A histidine stood at the heart of this binding site, where a short serine- and glycine-rich turn ran into a strand. Its ring could both pack and hydrogen-bond, and a tyrosine on a nearby helix offered similar chemistry. The target was a type II toxin-antitoxin system HicA family toxin from Phreatobacter sp., and the binder was an antibody Fv. All structures and binding effects described here were computed, and none were measured.

Target sequence: MGRAAKLMAAARSGSSLSFRDFEALLAACGFRLRATSGSHRLWKHEGSGVKLSVQSDGKDAKRYQIRQFLAIVDTHDLTLDER

Starting design: VH: QVQLPESGPRLVKPSETLSLTCSVSGESINNNEQHWTWIRQHPGKGLEWIGNIHFDGSTYYSPSLKTRLTISIDTSKNQFYLRLNSATAADTAVYYCARAKMEIVDDDDGWKFNIVWGQGTTVTVSS VL: DIVMTQSPLSLPVTPGEPASISCRSSQSLVNSIGDKNLDWYLQKPGQSPQLLIYLGSNLDSGVPDRFSGSGSGTYFTLKISRVEAEDVGVYYCMQNRQDPLTFGQGTKVEIK

Predicted complex (target, then binder):
């Protein structure tokens, strides 16, 4: 099981993710970082045009951010890059 | 159209707490894209970012004010608040609440950091 | 914190002549994507600040093309090719490269 697949499983199980690992998961799902303003980071999925805005406090990703991401993954049938 | 009137006492005595309310209308404060923000403007000086709060209660404070500063939010009232303890004359300013967010411009070709400002309220810290 | 230093702090101008305002930052304002995290605001008398230029050089909607922004890294310039009476007010640069967001002290532009 590749790193991206492990991160997705952790996200779905409700496990904590560091913000760095959460952003790695976004990248593995085809999101690209499009803009930053202070601690605010705008990600966009190029294939679908879907946007996800997240803010870092330097620690773990907030639970609502992970849930929002998972909802987008499920609604748009997004897939992980290579494992 | 979002509106952000500020309210609270306009005169605060030294060592007391400066307290302000931002009453948001035209938009739900329970929104994951927005930074609910306080900014102040000192007499004869420039603008200073105080801090912001997200709908989930996560706060981000200016380091220079952090030890005296509390920003809080009440999504059921569509309001967010500023408390600044141990006020001094240096805290005399016009206080703005604001809505800030990152916006895409020109269908993915650009972006901007958009701030919608309240009208501002003057708070004087004086004996 | 990123310190923003504007020059000049006061700029008396004659209508029809050019004006230039500089803004220097204590750290680079270029982010990992290559964006220039520097915005310019104008606060006209009695009003809240309004955006003029974002990301160093992009004019906001409705801003006249006599305004232009340039620069990169730690040094940025706002230019007005021909100053008009409506251009009076206090101009601020603001960085959004990192929290806390910080502003220059402002440049008061007024008709002499």
């Amino acid at each position: 099981m590749g790193r991206a697949a492990k991160l997705m499983a952790a996200a779905r199980s409700g496990s904590s993710l560091s913000f760095r690992d959460f952003e790695a998961l976004l990248a593995a799902c085809g999101f690209r970082l499009r803009a930053t303003s202070g601690s605010h980071r705008l990600w966009k999925h190029e294939g679908s045009g879907v946007k996800l805005s997240v803010q870092s406090d330097g620690k773990d990703a907030k639970r609502y951010q992970i849930r929002q991401f998972l909802a987008i993954v499920d609604t748009h049938d997004l897939t992980l890059d290579e494992r | 159209q979002v509106q952000l009137p500020e309210s609270g006492p306009r005169l605060v005595k030294p060592s007391e707490t400066l307290s302000l309310t931002c009453s948001v209308s035209g938009e739900s404060i329970n929104n994951n894209e927005q930074h609910w923000t306080w900014i102040r403007q000192h007499p004869g000086k420039g603008l200073e970012w105080i801090g912001n709060i997200h709908f989930d209660g996560s706060t981000y404070y200016s380091p220079s004010l952090k030890t005296r500063l509390t920003i809080s939010i009440d999504t059921s009232k569509n309001q967010f608040y500023l408390r600044l303890n141990s006020a001094t004359a240096a805290d005399t300013a016009v206080y703005y609440c604001a809505r800030a967010k990152m916006e895409i411009v020109d269908d993915d070709d650009g972006w901007k950091f958009n701030i919608v400002w309240g009208q501002g309220t003057t708070v004087t810290v004086s004996s | 914190d990123i310190v923003m230093t504007q020059s000049p702090l006061s700029l008396p101008v004659t209508p029809g002549e050019p004006a230039s305002i500089s803004c220097r930052s204590s750290q680079s304002l270029v982010n990992s994507i290559g964006d220039k995290n520097l915005d310019w605001y104008l606060q006209k008398p009695g009003q809240s600040p309004q955006l003029l230029i974002y990301l160093g050089s992009n004019l906001d909607s409705g801003v006249p093309d006599r305004f232009s922004g340039s620069g990169s890294g730690t040094y940025f310039t706002l230019k007005i090719s021909r100053v008009e009476a409506e251009d009076v007010g206090v101009y601020y640069c603001m960085q959004n490269r990192q929290d806390p967001l910080t502003f220059g002290q402002g440049t008061k532009v007024e008709i002499k």

Numbering ran sequentially along each chain, without an antibody numbering scheme. Binder residues are labelled heavy or light, and unlabelled residues belong to the target.

At the start, heavy His35 met that histidine, His40, while CDR-H2 faced the tyrosine, Tyr64. CDR-H3 lay across the strands, and the light chain followed Leu33 through Ser39. Each mutant was compared with the working design, the best one found up to that point.

## Mutant 1: light Ser32Val

Light Ser32, in CDR-L1, had no steady target contact before valine replaced it. Computed binding went down. The mutant could not be placed confidently on the target, so contacts offered no explanation, although a branched, nonpolar side chain may have suited this loop position poorly.

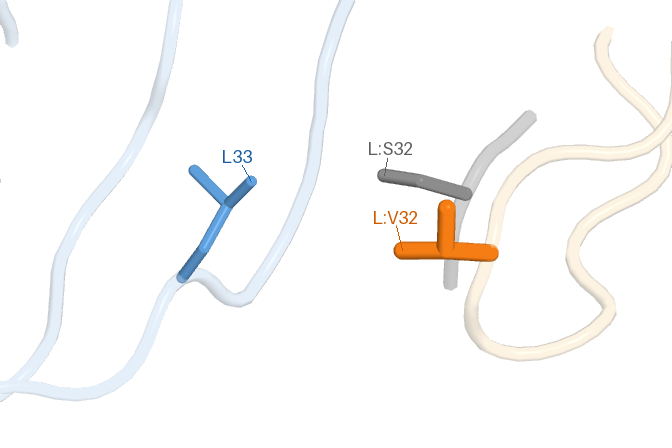
Light Ser32Val near Leu33, laid onto the earlier design's pose, with the old side chain gray, the new one orange and target residues blue. Throughout, dashed lines are the polar contacts of just the one model drawn; the description keeps to bonds found in a majority of the models.

## Mutant 2: heavy Asp108Asn and Trp111Gln

In CDR-H3, heavy Asp108 hydrogen-bonded through its backbone to Arg34, and heavy Trp111 rested on Ala35, Thr36 and Ser37. Together the edits left predicted affinity about the same. Heavy Asn108 had no steady partner, but heavy Gln111 touched Leu42 and hydrogen-bonded to Ser53 and the His40 backbone. New polar contacts, including a salt bridge from heavy Asp109 to Lys44, perhaps offset the lost packing.

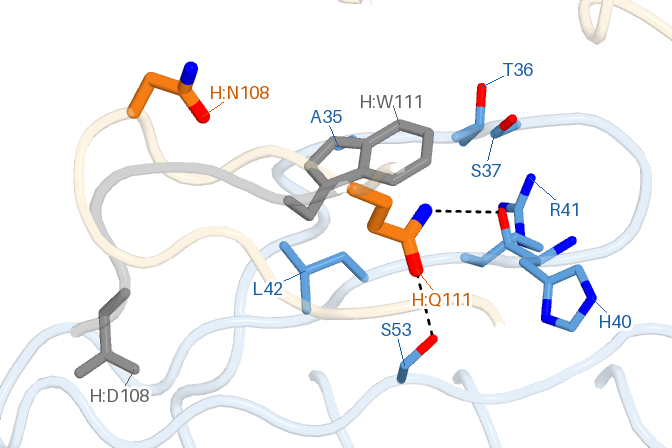
Heavy Trp111Gln and Asp108Asn with Ala35 to Ser37, His40 to Leu42 and Ser53, the old binder laid onto the new pose.

## Mutant 3: heavy His54Phe and Phe55Tyr, light Arg97Pro

Heavy His54 hydrogen-bonded to Tyr64 and heavy Phe55 packed against it, while light Arg97 only grazed Gly38. The combination gave a large predicted loss, with no reliable model of the complex. Phenylalanine could not reproduce histidine's hydrogen bond, and proline may have constrained CDR-L3, but the edits' effects could not be separated.

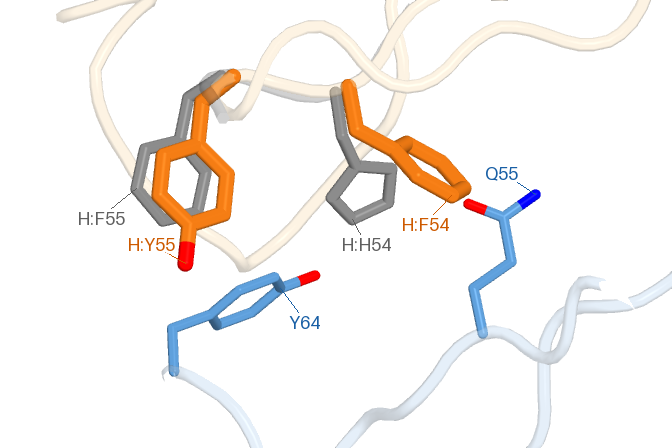
Heavy His54Phe and Phe55Tyr with Gln55 and Tyr64, laid onto the earlier design's pose.

## Mutant 4: light Asn31Lys and Arg97Lys

Light Asn31 hydrogen-bonded to Thr36, and light Arg97 sat at the fringe of Gly38. Changing both to lysine was expected to reduce affinity. The binding geometry became uncertain. Replacing a short amide with a long cation near an already basic surface was one possible cause.

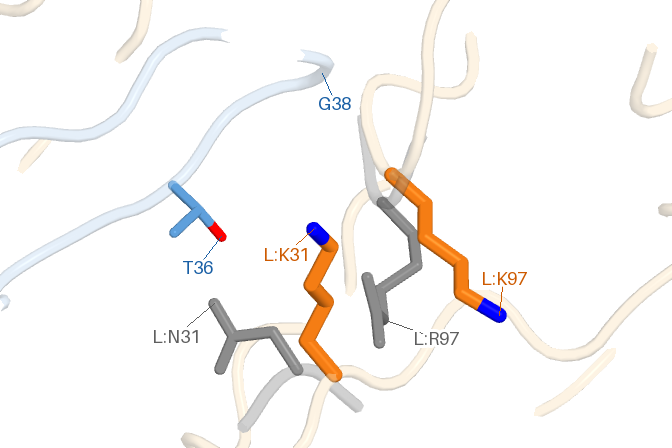
Light Asn31Lys and Arg97Lys with Thr36 and Gly38.

## Mutant 5: heavy Phe55Leu, light Asp99Asn

Heavy Phe55 leaned on Tyr64, while light Asp99 touched Gly38 and hydrogen-bonded to Ser39. Computed binding fell sharply, and no trustworthy pose emerged. Both edits looked conservative, yet one removed an aromatic face and the other a charged hydrogen-bond acceptor. Either could have mattered.

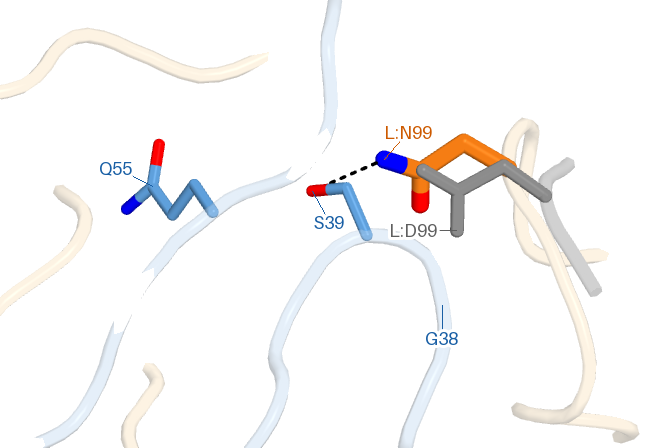
Light Asp99Asn with Gly38, Ser39 and Gln55.

## Mutant 6: light Ile33Thr

Light Ile33 covered the strand formed by Leu33, Arg34 and Ala35. Threonine brought a predicted loss and left the mutant's placement unclear. It kept isoleucine's branching but was smaller and more polar, so it probably covered this patch less well.

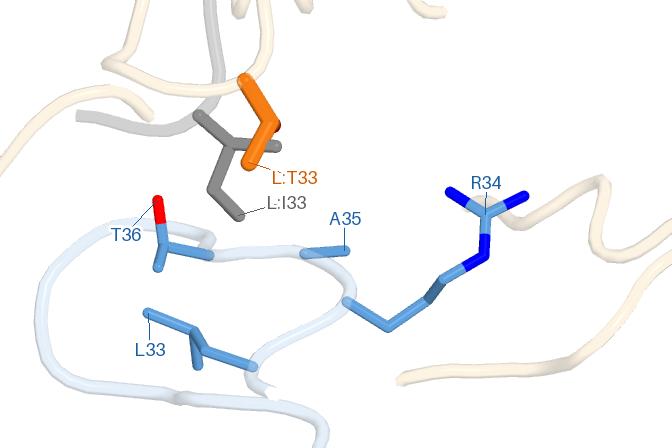
Light Ile33Thr with Leu33, Arg34, Ala35 and Thr36.

## Mutant 7: light Asn96Gly

Light Asn96, in CDR-L3, packed against and hydrogen-bonded to Ser37, and its backbone paired with that of Gly38. Removing the side chain made little difference to computed binding. The backbone bond survived, although the Ser37 contacts and some packing by light Ile33 disappeared. The main chain seemed to do the useful work here.

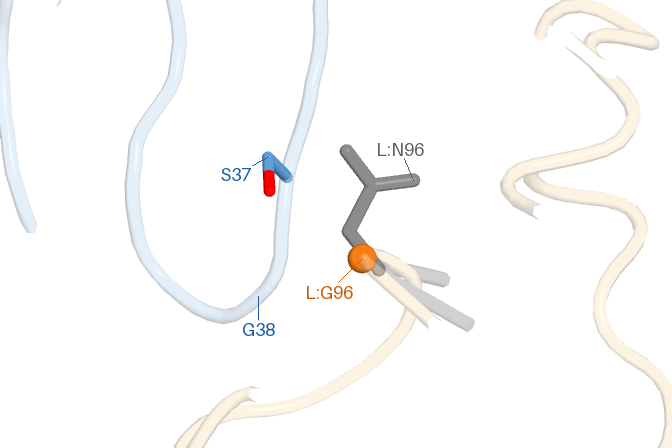
Light Asn96Gly with Ser37 and Gly38.

## Mutant 8: heavy Ser58Ile

Heavy Ser58, in CDR-H2, only brushed Lys62. Isoleucine was expected to reduce affinity greatly, and the complex could not be modelled with confidence. So faint a contact did not explain the result. A bulky, branched group may have crowded the site or distorted the loop.

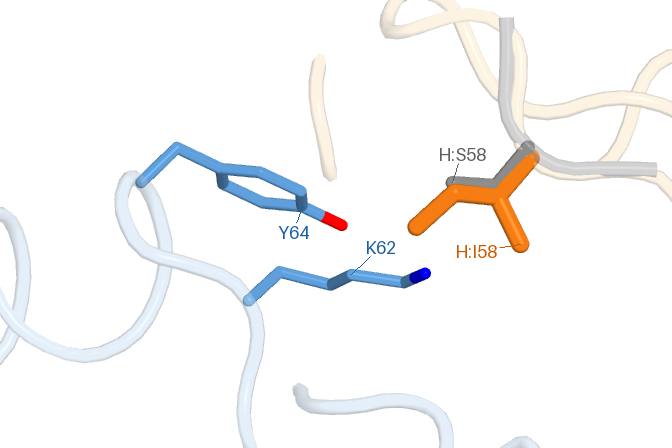
Heavy Ser58Ile with Lys62 and Tyr64, laid onto the earlier design's pose.

## Mutant 9: heavy Met102Leu

Heavy Met102, in CDR-H3, nestled among Ala35, Thr36, Ser37, His40 and Leu42. Leucine gave a predicted gain and entered the working design. It touched the same residues, while packing of heavy Tyr60 on Gln55 and of heavy Trp111 on Ser37 lapsed. Contacts alone did not account for the gain, but the less flexible leucine may have fitted this hollow better.

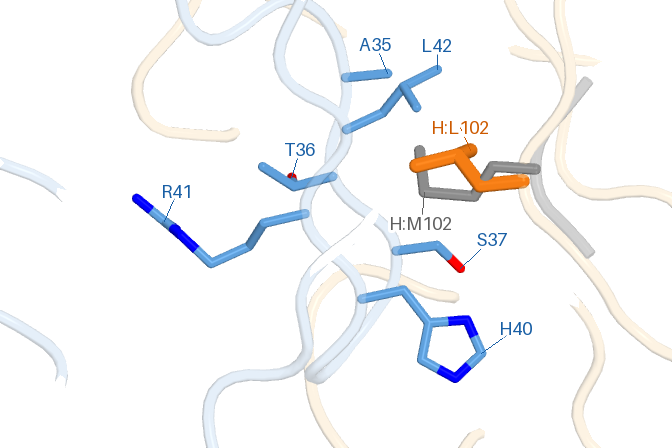
Heavy Met102Leu with Ala35 to Ser37 and His40 to Leu42.

## Mutant 10: heavy His54Phe

This edit was now tried alone, in a working design where heavy His54 both hydrogen-bonded to Tyr64 and packed against it. Computed binding went down. Heavy Phe54 lay against Gln55 instead, heavy His35 lost its hold on Gln55, and light Asn96 lost its hydrogen bond to Ser37. A nonpolar ring had apparently disturbed a polar network.

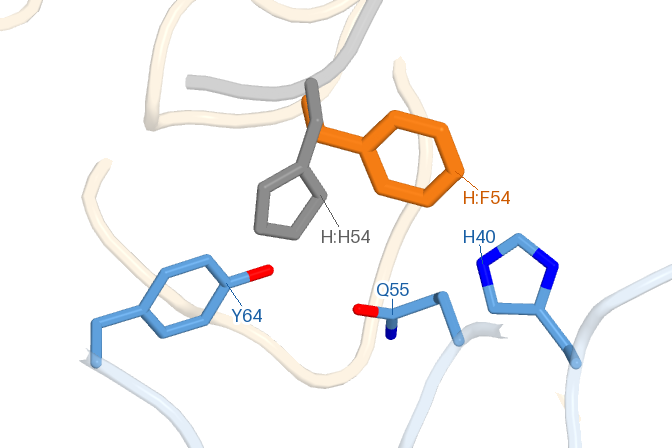
Heavy His54Phe with His40, Gln55 and Tyr64.

## Mutant 11: heavy Asn32Tyr and Tyr60Phe

By this stage, heavy Asn32 in CDR-H1 only skimmed Tyr64 and Gln68, and heavy Tyr60 had no steady partner. Predicted affinity was essentially unchanged. Heavy Tyr32 packed against Gln68, while heavy Phe60 remained unengaged. The added contact with the helix seemed to offer little net benefit.

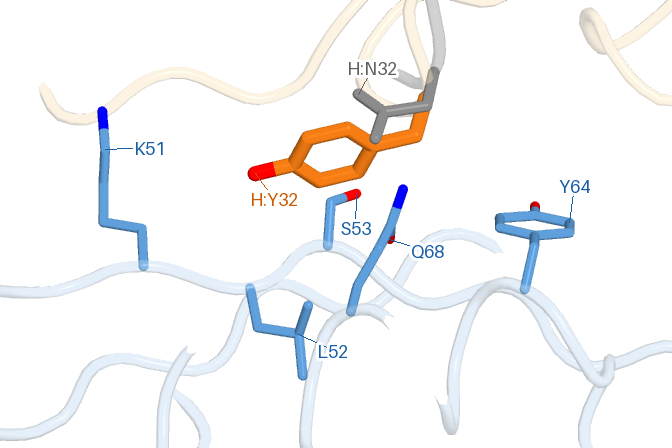
Heavy Asn32Tyr with Lys51, Leu52, Ser53, Tyr64 and Gln68.

## Mutant 12: heavy Glu33Phe and His54Gln

Heavy Glu33, in CDR-H1, made no lasting contact, while heavy His54 still engaged Tyr64. The pair was expected to enhance affinity, and both edits were carried forward. Heavy Phe33 settled on Leu42, Lys51, Leu52 and Ser53, and heavy Gln54 hydrogen-bonded to Gln55 and Lys62. Heavy Ile104 gained packing on Arg34, while heavy Asp108 lost its bonds to Arg34 and Lys44.

The new ring plausibly buried exposed strand surface, and glutamine, unlike phenylalanine at heavy position 54, could still hydrogen-bond. Neither edit was tested alone, so the credit stayed shared.

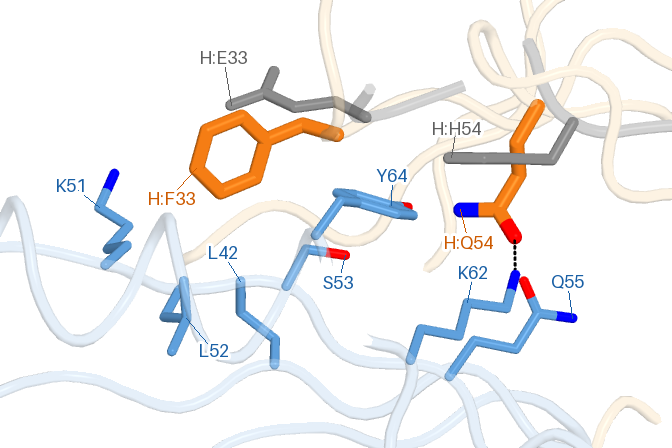
Heavy Glu33Phe and His54Gln with Leu42, Lys51 to Ser53, Gln55, Lys62 and Tyr64.

## Mutant 13: heavy His35Arg, light Ser32Asp and Pro100Ser

Heavy His35 packed on His40 and hydrogen-bonded to Gln55. Light Ser32 was in marginal contact with Leu33, and light Pro100 had no steady partner. Computed binding went up, and all three edits joined the working design.

Heavy Arg35 stayed against His40 and hydrogen-bonded to both the backbone and side chain of Ser37, where light Asn96 gave up side-chain contacts. Light Asp32 formed a salt bridge with Arg41, while light Ser100 remained unengaged. New hydrogen bonds also linked heavy Gln54 to His40 and heavy Asp56 to Tyr64. Arginine's reach and aspartate's complementary charge may both have helped.

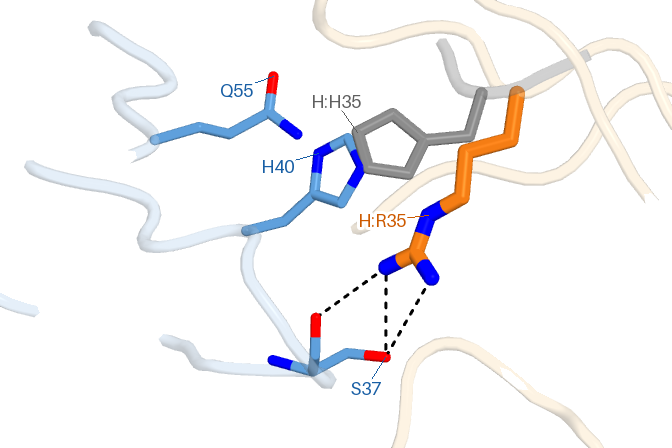
Heavy His35Arg with Ser37, His40 and Gln55.

## Mutant 14: heavy Asn32Gln and Arg35Leu

Heavy Asn32 now bonded to the Ser53 backbone and packed on Ser53 and Tyr64, while heavy Arg35 held Ser37 and His40. Editing both produced a large predicted loss. Heavy Gln32 made a backbone hydrogen bond to His40, and heavy Leu35 merely rested on Ser37. CDR-H2 also lost hydrogen bonds to Tyr64, Lys62 and Ser39. Leucine could not replace arginine's donors, though the glutamine may also have shifted the interface.

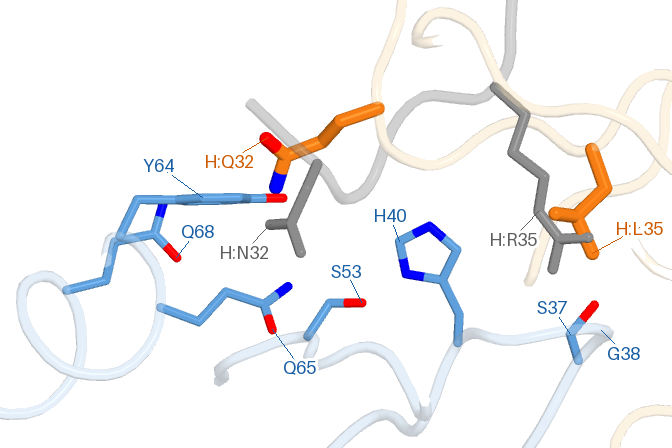
Heavy Asn32Gln and Arg35Leu with Ser37, Gly38, His40, Ser53, Tyr64, Gln65 and Gln68.

## Mutant 15: heavy Asp109Gly, light Asn96His

Heavy Asp109 hardly reached Arg34, and light Asn96 bonded through its backbone to Ser37. Computed binding held roughly level. Both replacements kept those contacts, despite small losses at heavy Asn32 and heavy Asp108. As with the earlier glycine, light position 96 appeared to depend mainly on its backbone.

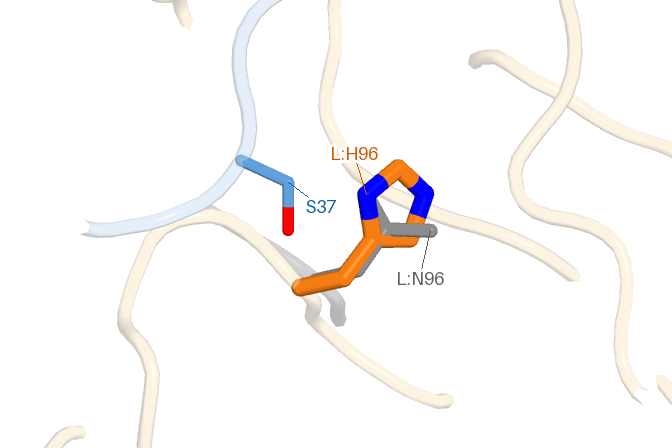
Light Asn96His with Ser37.

## Mutant 16: heavy Phe113Leu

Heavy Phe113, near the end of CDR-H3, packed against Ser37. Leucine brought no clear predicted gain or loss. It made no steady contact, and the bonds from heavy Arg35 to the Ser37 backbone and from heavy Trp111 to the Arg34 backbone vanished. These contacts were apparently dispensable.

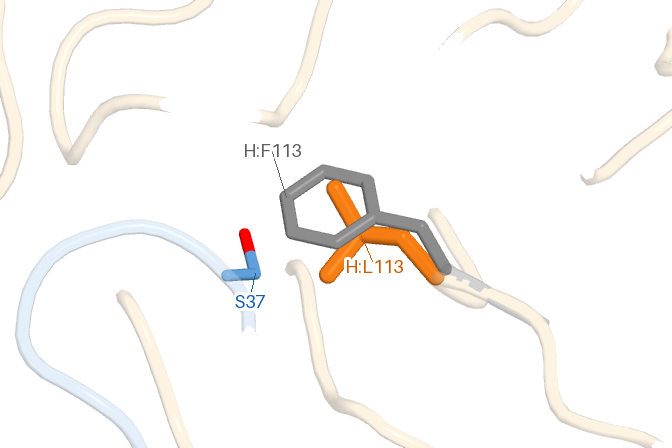
Heavy Phe113Leu with Ser37.

## Mutant 17: light Ile33Leu

Light Ile33 still lay along Leu33, Arg34 and Ala35. Its isomer was expected to leave affinity much as it was. Leucine covered the same patch, which suggested, alongside the threonine result, that nonpolar bulk mattered more than branching. Heavy Asp107 gained a salt bridge to Lys44, while light Asp32 lost its bridge to Arg41 and heavy Asp108 its bond to Arg34.

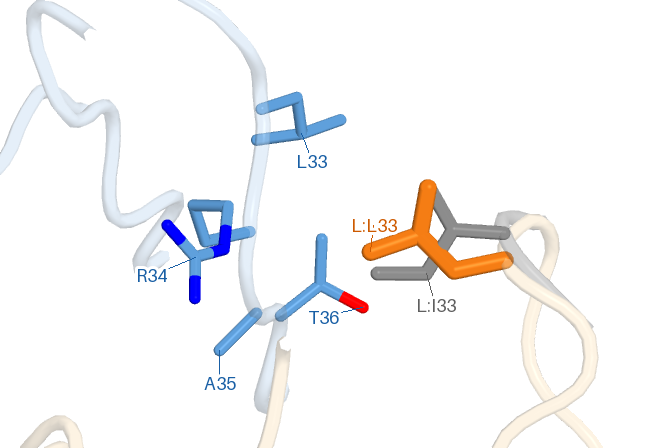
Light Ile33Leu with Leu33, Arg34, Ala35 and Thr36.

## What the target asked of a binder

The best design overall was mutant 13, with heavy Glu33Phe, His35Arg, His54Gln and Met102Leu, and light Ser32Asp and Pro100Ser. Its interface was modelled confidently, and its predicted binding was far better than that of the starting design.

Final design: VH: QVQLPESGPRLVKPSETLSLTCSVSGESINNNFQRWTWIRQHPGKGLEWIGNIQFDGSTYYSPSLKTRLTISIDTSKNQFYLRLNSATAADTAVYYCARAKLEIVDDDDGWKFNIVWGQGTTVTVSS VL: DIVMTQSPLSLPVTPGEPASISCRSSQSLVNDIGDKNLDWYLQKPGQSPQLLIYLGSNLDSGVPDRFSGSGSGTYFTLKISRVEAEDVGVYYCMQNRQDSLTFGQGTKVEIK

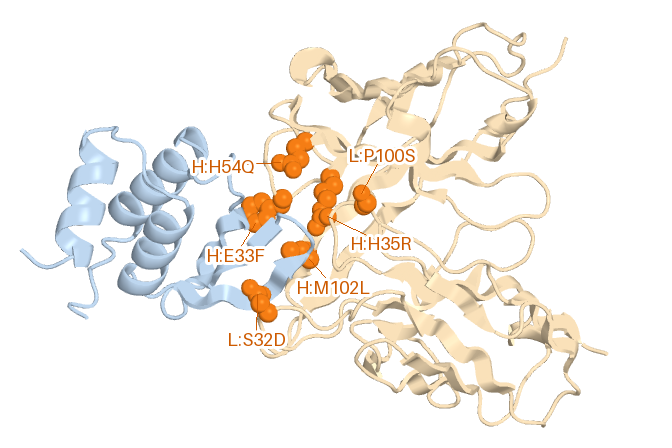
The whole final complex, with the target pale blue, the binder pale orange and the side chains that differ from the start as orange spheres.

The predictions favored nonpolar cover over the target's strands: leucine at heavy 102 between Ala35 and Leu42, and isoleucine or leucine at light 33. Heavy Phe33 and Ile104 extended that cover toward Lys51.

Around the turn and His40, they favored hydrogen-bonding side chains, namely heavy Arg35, heavy Gln54 and light Asp99. Heavy Phe55, Asp56 and Ser58 met Tyr64 and Lys62, and light Asp32 complemented Arg41. Most of these preferences were inferred from contacts or combined edits. Light 96 and heavy 113 tolerated the replacements tried.

The clearest things to avoid, each a predicted loss on its own, were isoleucine at heavy 58, phenylalanine at heavy 54, valine at light 32 and threonine at light 33. Overall, the predictions favored hydrophobic side chains on the strands and polar ones around the turn and Gln55, with a small residue beside Lys62.